The site on the bacterial UPF0235 protein SAMN05660653_01246 posed a mixed chemical problem: nonpolar side chains lay near charged ones, spread over strands, loops and a helical segment. A binder had to cover the greasy surface without burying a charge or backbone amide unpartnered. Every structure and binding effect described here was computed, not measured.

Target sequence: MVLDGIVQQMDCSWLLPVWIQPGAKQDCAVGIMDGCLKVRIAAPAVDNKANRSLTVFIAALLGLRRDQVQIVKGMTGRRKMLRIVAEAKPDWEKLFPRR

Starting nanobody, numbered sequentially along its chain: EVQLVESGGGVVQPGGSLRLSCAASGFELDWYIMYWYRQAAGIERELIASIGVLGGTNYVDSVKGRFTISRDNSENTMYLQMNSLRAEDTGLYYCAKGRRILGLSPGVPRERVGVWGQGTLVTVSS

The predicted pose of the binder on its target:
């Protein structure tokens, strides 16, 4: 199976679509839903705290610093677009735990 | 259901202008790469312009400087402003929605386009 739909924006920049579900017991990536990476977030609501948790969580999964992951679209909604900046293409398979 | 409906085609003299519209329904168009293609008689569809999720635009050389792709997210509508039209611009013009933003597929790259419009005819003649 080949992951598709992460768009390289520039040499060192990619766009990752996510859909967040707040109110979870812990942060976890749960697969693809409607063209987005579905992510459960251990925050009570979709707000700045949930947004920070999301970017920290995605950065941790990819082995990046927090400042390499930014929300560039959907700041107040569940559907979000993340910009990921890295010198080398991230290992996108880390967003999908082996099972 | 996802639909794309083009309009604004017609007959125009060389040097003239037309503005094409692509009304989208069933999805929010600014969450996808959107395209304009054209097809002259007997030729494969040709990509001519694209607009990305963040609004970045690209054009093929033959239309660069003459055509402008844009969108109005509140109307869920994409546009193609065509200026300085030439006879070789005659053809059927399609808007197209890119595939899902993210997905898994079995080892074969997916086609760029997920959904096509019906097309609107542009004729440039004296």
């Amino acid at each position: 199976m080949v992951l598709d739909g992460i768009v390289q924006q520039m040499d060192c920049s990619w766009l990752l679509p996510v859909w967040i579900q707040p109110g979870a017991k812990q942060d976890c990536a749960v697969g693809i839903m409607d063209g987005c990476l579905k992510v459960r977030i251990a925050a009570p609501a979709v707000d700045n705290k949930a947004n920070r948790s999301l970017t920290v969580f995605i950065a941790a999964l990819l082995g990046l610093r927090r400042d390499q992951v930014q929300i560039v679209k959907g700041m107040t909604g569940r559907r979000k677009m993340l910009r990921i900046v890295a010198e080398a293409k991230p290992d996108w398979e880390k967003l999908f735990p082996r099972r | 259901e996802v639909q794309l409906v083009e309009s604004g085609g017609g007959v125009v003299q060389p040097g003239g202008s037309l503005r094409l519209s692509c009304a989208a329904s069933g999805f929010e168009l600014d969450w996808y790469i959107m395209y304009w293609y054209r097809q002259a008689a007997g030729i494969e569809r040709e990509l001519i312009a694209s607009i990305g999720v963040l609004g970045g635009t690209n054009y093929v050389d033959s239309v660069k400087g003459r055509f402008t792709i844009s969108r109005d997210n509140s109307e869920n509508t994409m546009y193609l402003q065509m200026n300085s039209l030439r006879a070789e611009d005659t053809g059927l013009y399609y808007c197209a929605k890119g595939r899902r933003i993210l997905g898994l597929s079995p080892g074969v790259p997916r086609e760029r386009v997920g959904v096509w419009g019906q097309g609107t005819l542009v004729t440039v003649s004296s």

## Variant 1: positions 100 and 102

The binder's CDR3 loop received asparagine in place of Arg100 and tyrosine in place of Leu102. Both old residues had touched target Gly35, Leu102 also hydrogen-bonding to its backbone and packing against target Leu3, Ile6, Ile32, Cys36 and Leu37. The mutations left the predicted hold far tighter than the starting design's.

The binder shifted: Asn100 met target Pro17, while Tyr102 lay against target Val2 and Gly5, pairing backbones with the latter. Binder Ile101 gained target Ile32 and Cys36, although binder Gly103 and Ser105 lost backbone hydrogen bonds. The loop probably sat better overall, but neither mutation could be credited alone. This variant became the parent, the design on which further mutations were made.

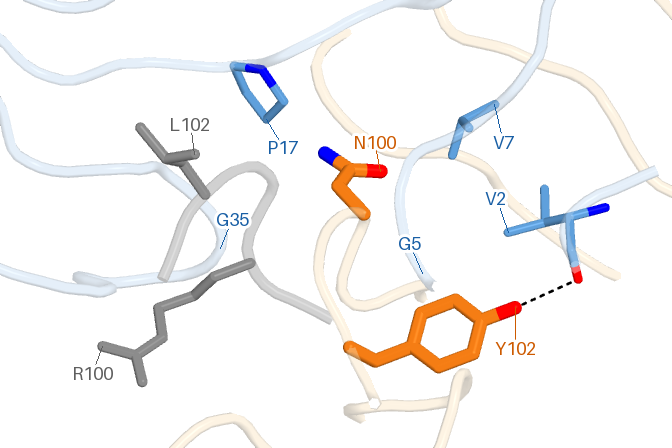
Asparagine in place of Arg100 and tyrosine in place of Leu102 (old gray, new orange), with target Val2, Gly5 and Pro17 (blue), the old binder overlaid on the new pose. Dashes in these pictures mark polar contacts in a single prediction; a bond that most other predictions lack is treated as absent in the text.

## Variant 2: position 32

Arginine went in place of Tyr32, a CDR1 residue hydrogen-bonded to target Asp34. Following this mutation, the binder was predicted to bind far less tightly than the parent. No reliable pose emerged. Arginine can pair with aspartate, so tyrosine's shape may have mattered more than charge.

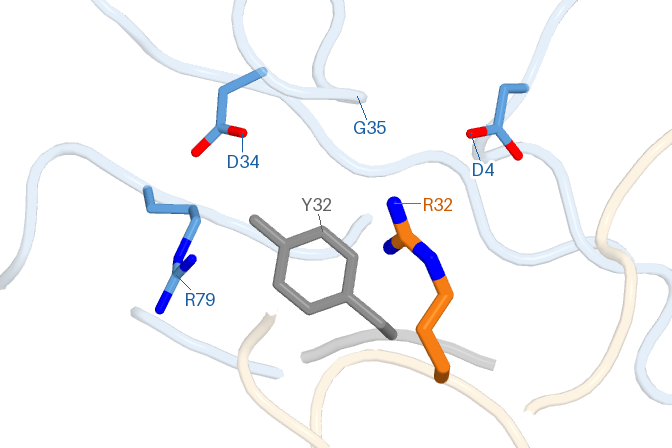
Arginine in place of Tyr32, with target Asp34 and Gly35.

## Variant 3: positions 100 and 102

This variant had lysine in place of Asn100, which had touched target Pro17, and glycine in place of Tyr102, which had touched target Val2 and Gly5. Carrying both, the modelled complex appeared far less stable than the parent's. Its geometry was uncertain. Glycine may have slackened the loop, though lysine could also have been responsible.

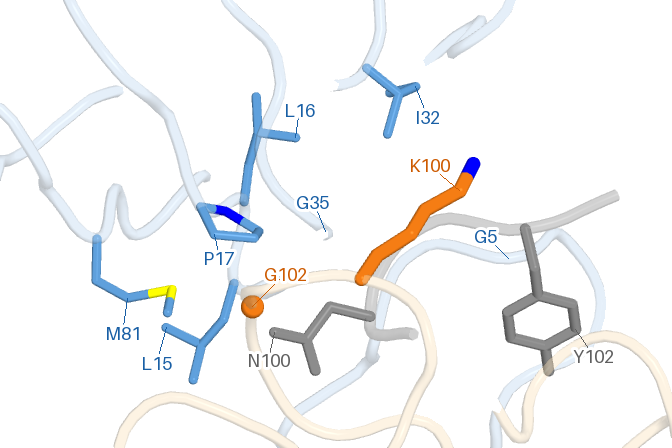
Lysine in place of Asn100 and glycine in place of Tyr102, overlaid on the parent's pose, with target Gly5 and Pro17.

## Variant 4: positions 28 and 54

Methionine went in place of Glu28, the salt-bridge partner of target Arg79, and histidine in place of Leu54, which had rested on target Leu15. Together they left the computed hold far looser than the parent's. The binder could not be placed confidently. Losing the charge pair, adding polarity beside a leucine, or both could explain this.

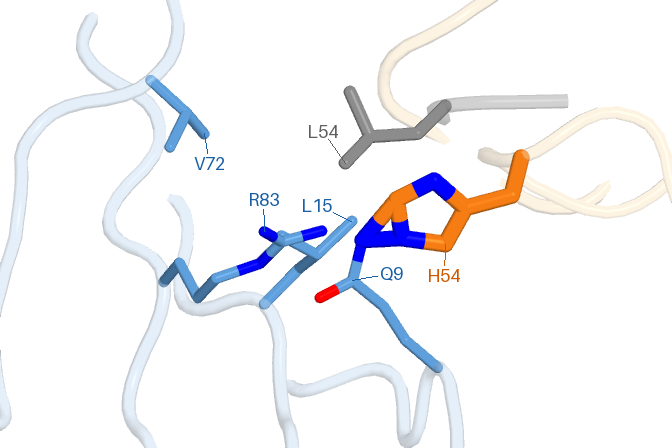
Histidine in place of Leu54, with target Leu15 and Val72.

## Variant 5: position 31

Phenylalanine went in place of Trp31, which had lain across target Lys73, Arg79, Lys80 and Met81. Afterward, the binder was expected to bind far more weakly than the parent. No dependable structure resulted. Lysine and arginine have long hydrocarbon stems, which the smaller ring perhaps covered poorly.

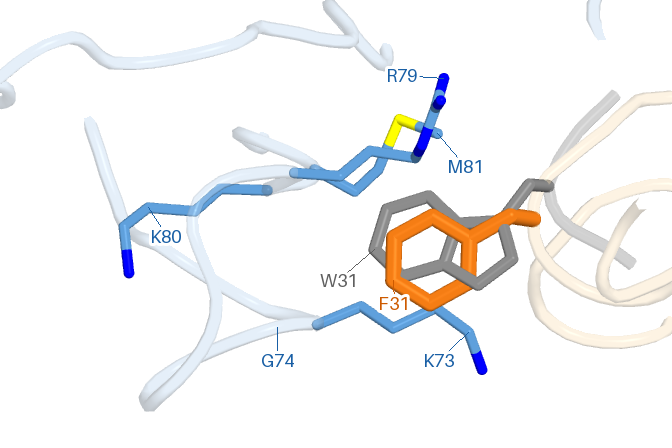
Phenylalanine in place of Trp31, with target Lys73, Arg79, Lys80 and Met81.

## Variant 6: positions 100 and 101

Arginine returned in place of Asn100, beside target Pro17, with glutamate in place of Ile101, which had nestled among target Ile6, Pro17, Ile32, Cys36 and Leu37. With these, the predicted complex looked much less stable than the parent's. Its contacts were unresolved. Burying a carboxylate among nonpolar residues was a likely cost, though arginine's share was unknown.

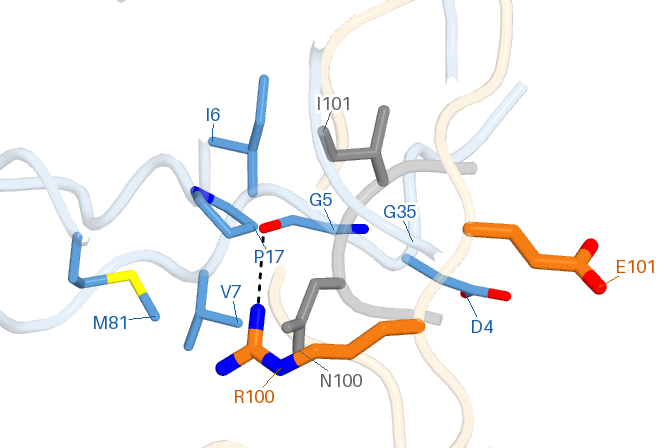
Arginine in place of Asn100 and glutamate in place of Ile101, with target Ile6 and Pro17.

## Variant 7: position 104

Tyrosine went in place of Leu104, which had packed against target Ile6, Trp92 and Phe96. This left the predicted grip far looser than the parent's. No trustworthy pose was found, but a rigid, hydroxyl-tipped ring may have fitted that nonpolar patch badly.

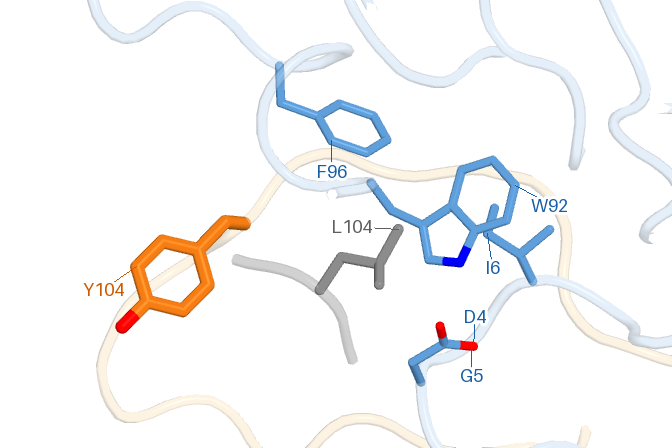
Tyrosine in place of Leu104, overlaid on the parent's pose, with target Ile6, Trp92 and Phe96.

## Variant 8: positions 31 and 53

The binder took tyrosine in place of Trp31 and leucine in place of Val53. Both old residues had touched target Met81, the tryptophan also covering the nearby basic residues. Following these mutations, computed binding was far weaker than the parent's. The placement was unclear. As with phenylalanine, a smaller ring may have been inadequate, but leucine was not tested separately.

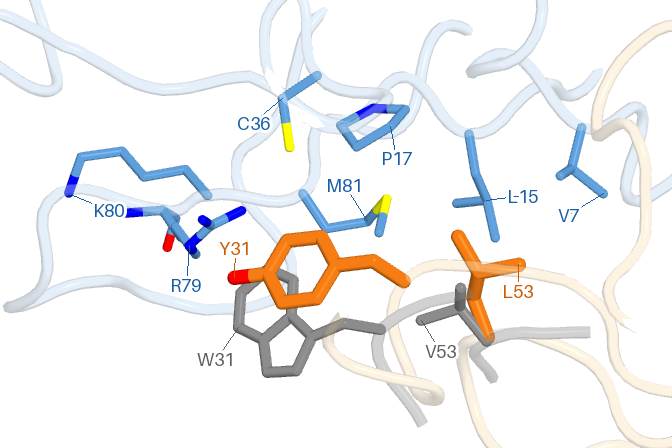
Tyrosine in place of Trp31 and leucine in place of Val53, with target Leu15, Arg79 and Met81.

## Variant 9: position 102

Asparagine went in place of Tyr102, which had packed against target Val2 and paired backbones with target Gly5. Carrying it, the modelled complex appeared far less stable than the parent's. Asn102 only grazed target Leu3, Asp4 and Gly5, and binder Val108 lost target Phe96. The backbone pairing apparently needed side-chain packing for support.

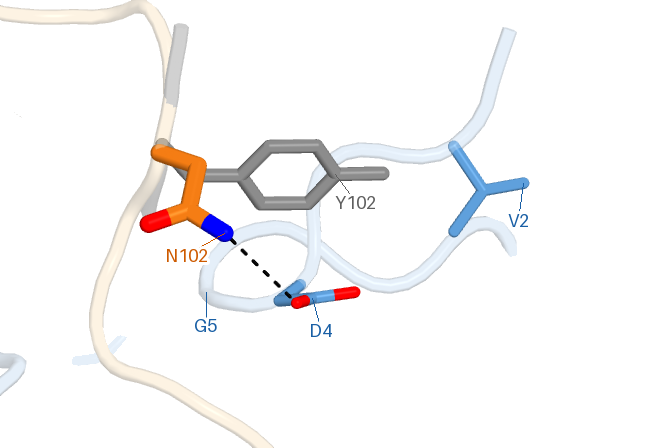
Asparagine in place of Tyr102, with target Val2, Asp4 and Gly5.

## Variant 10: position 102

Threonine was tried in place of Tyr102, the neighbor of target Val2 and Gly5. It left the predicted hold much looser than the parent's. Thr102 merely brushed target Asp4, Gly5 and Ile6. Binder Asn100 and Val108 lost packing, and binder Asp30 lost its backbone hydrogen bond to target Lys73. A small polar residue again seemed unable to anchor the loop.

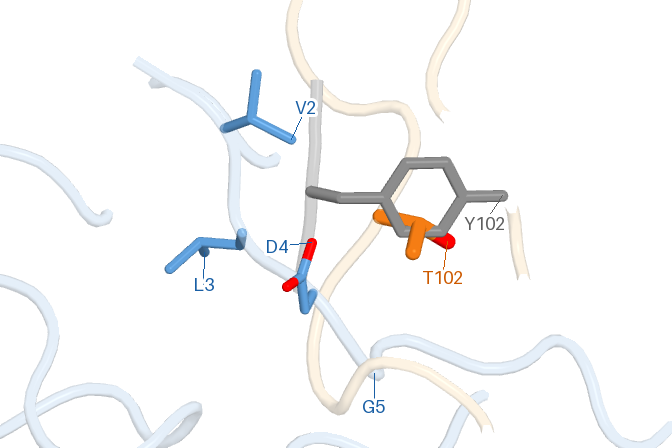
Threonine in place of Tyr102, with target Val2, Asp4 and Gly5.

## Variant 11: positions 31 and 100

Methionine went in place of Trp31, which had covered target Met81 and its basic neighbors, and leucine in place of Asn100, beside target Pro17. After both mutations, the binder was predicted to bind far less tightly than the parent. No clear pose formed. Flexible methionine may have been a poor substitute for a broad ring, though leucine could have contributed.

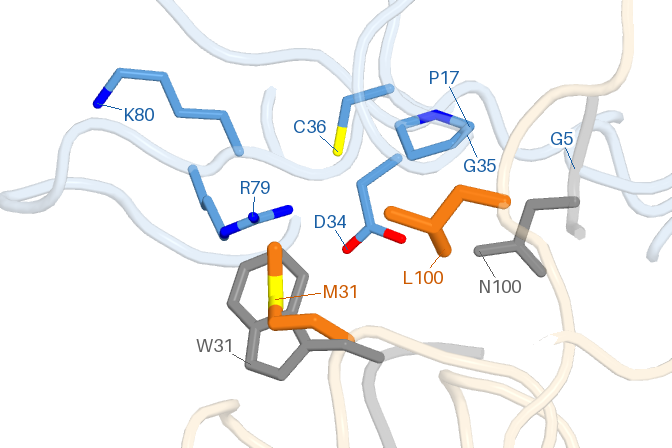
Methionine in place of Trp31 and leucine in place of Asn100, with target Pro17, Arg79 and Lys80.

## Variant 12: positions 30 and 54

Glutamate went in place of Asp30, which had made a salt bridge and backbone hydrogen bond with target Lys73, and arginine in place of Leu54, on target Leu15. With this pair, the computed complex seemed far less stable than the parent's. Contacts could not be assigned. The longer acid may have misaligned the salt bridge, or arginine may have brought charge onto a greasy surface.

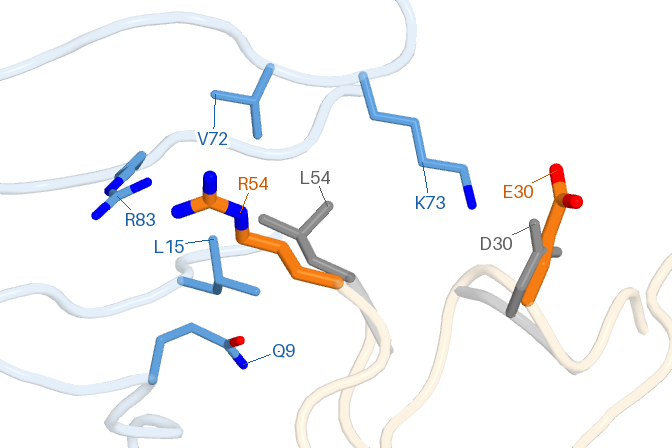
Glutamate in place of Asp30 and arginine in place of Leu54, overlaid on the parent's pose, with target Leu15 and Lys73.

## Variant 13: positions 31 and 53

This variant combined glutamate in place of Trp31 with tyrosine in place of Val53, changing two contacts with target Met81. They left the modelled hold far looser than the parent's. The arrangement was unreliable. Attraction to the target's basic residues perhaps could not replace ring packing, or tyrosine may have crowded the interface.

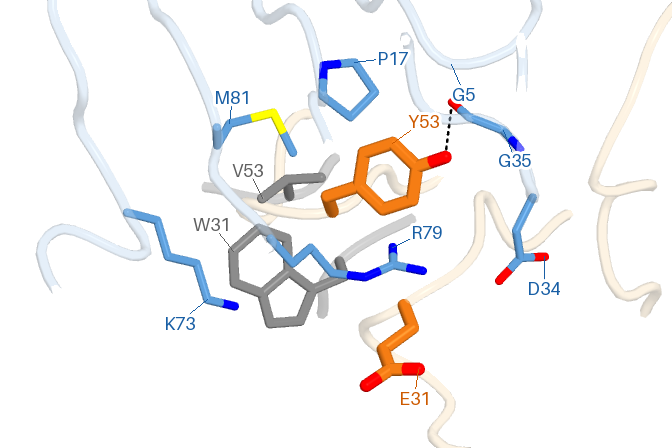
Glutamate in place of Trp31 and tyrosine in place of Val53, with target Lys73, Arg79 and Met81.

## Variant 14: position 104

Lysine went in place of Leu104, which had touched target Ile6, Trp92 and Phe96. Following this mutation, the binder was expected to bind much less tightly than the parent. The pose moved, Lys104 found no lasting partner, and binder Val108 left target Phe96. The patch probably offered nothing to repay stripping water from a charge.

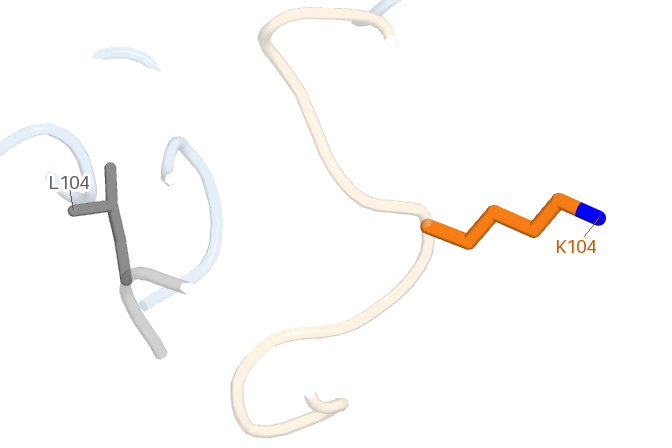
Lysine in place of Leu104, the old binder overlaid on the new pose, with no target residue near enough to draw.

## Variant 15: position 102

Isoleucine went in place of Tyr102, which had rested on target Val2 and Gly5. Carrying it, the predicted complex appeared more stable than the parent's, and this variant became the parent.

Ile102 kept the backbone bond to target Gly5 and packed against target Val7. Binder Val108 traded target Phe96 for Ile32, and binder Asp30 lost its backbone bond to target Lys73. Isoleucine branches like threonine, so its advantage over that residue probably came from greater nonpolar bulk.

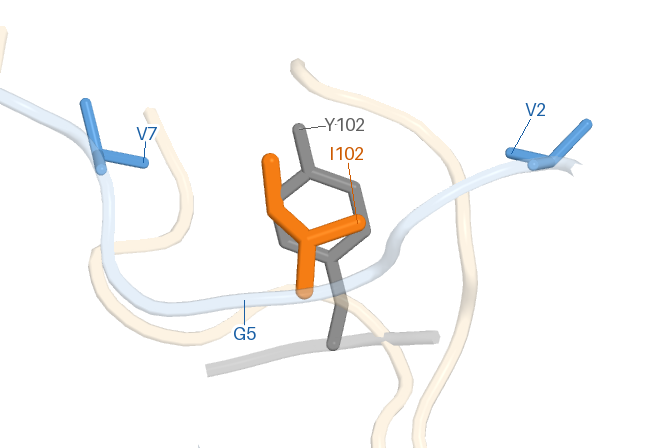
Isoleucine in place of Tyr102, with target Val2, Gly5 and Val7.

## Variant 16: positions 101 and 103

Leucine went in place of both Ile101, which had touched target Ile6, Pro17, Ile32 and Cys36, and Gly103, which had skimmed target Asp4. The mutations left the predicted hold far looser than the parent's.

In a shifted pose, both leucines reached target Leu3, but binder Ile102 lost its bond to target Gly5 and binder Leu104 left target Gly5 and Trp92. The new greasy contacts apparently did not repay displacing the loop.

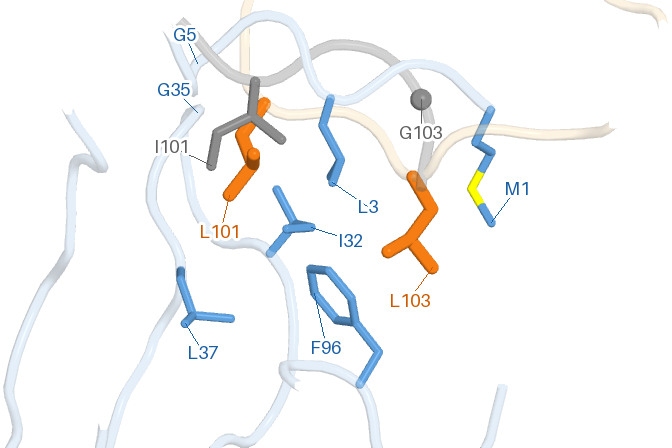
Leucine in place of both Ile101 and Gly103, with target Leu3, Ile32 and Phe96.

## What the predictions favored

The best design was variant 15, with asparagine in place of Arg100 and isoleucine in place of Leu102. Its predicted binding was far better than the starting design's, and its interface was modelled with moderate confidence.

Final sequence: EVQLVESGGGVVQPGGSLRLSCAASGFELDWYIMYWYRQAAGIERELIASIGVLGGTNYVDSVKGRFTISRDNSENTMYLQMNSLRAEDTGLYYCAKGRNIIGLSPGVPRERVGVWGQGTLVTVSS

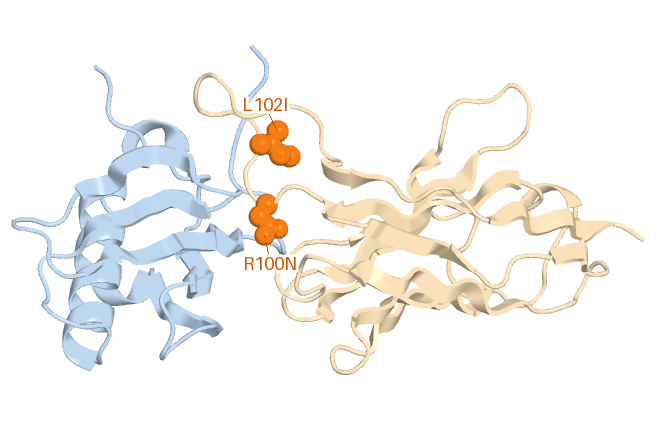
The whole final complex, target pale blue and binder pale orange, with binder Asn100 and Ile102 as orange spheres.

In the binder's CDR3, the predictions favored aliphatic side chains: Ile101 against target Ile6, Pro17, Ile32 and Cys36, Ile102 against target Val7, and Leu104 against target Trp92 and Phe96. Binder Asn100 and Ile102 added backbone bonds to target Val7 and Gly5, respectively.

Elsewhere they favored a broad ring at binder Trp31, over target Met81 and its basic neighbors, and tyrosine over arginine at binder position 32. Less certain, because they were only mutated in pairs, were the binder's acidic Glu28 and Asp30, facing target Arg79 and Lys73, and its nonpolar Val53 and Leu54, on target Leu15. The predictions argued against a smaller residue at binder position 31, small polar residues at 102, tyrosine or lysine at 104, and extra bulk that cost CDR3 its backbone pairing.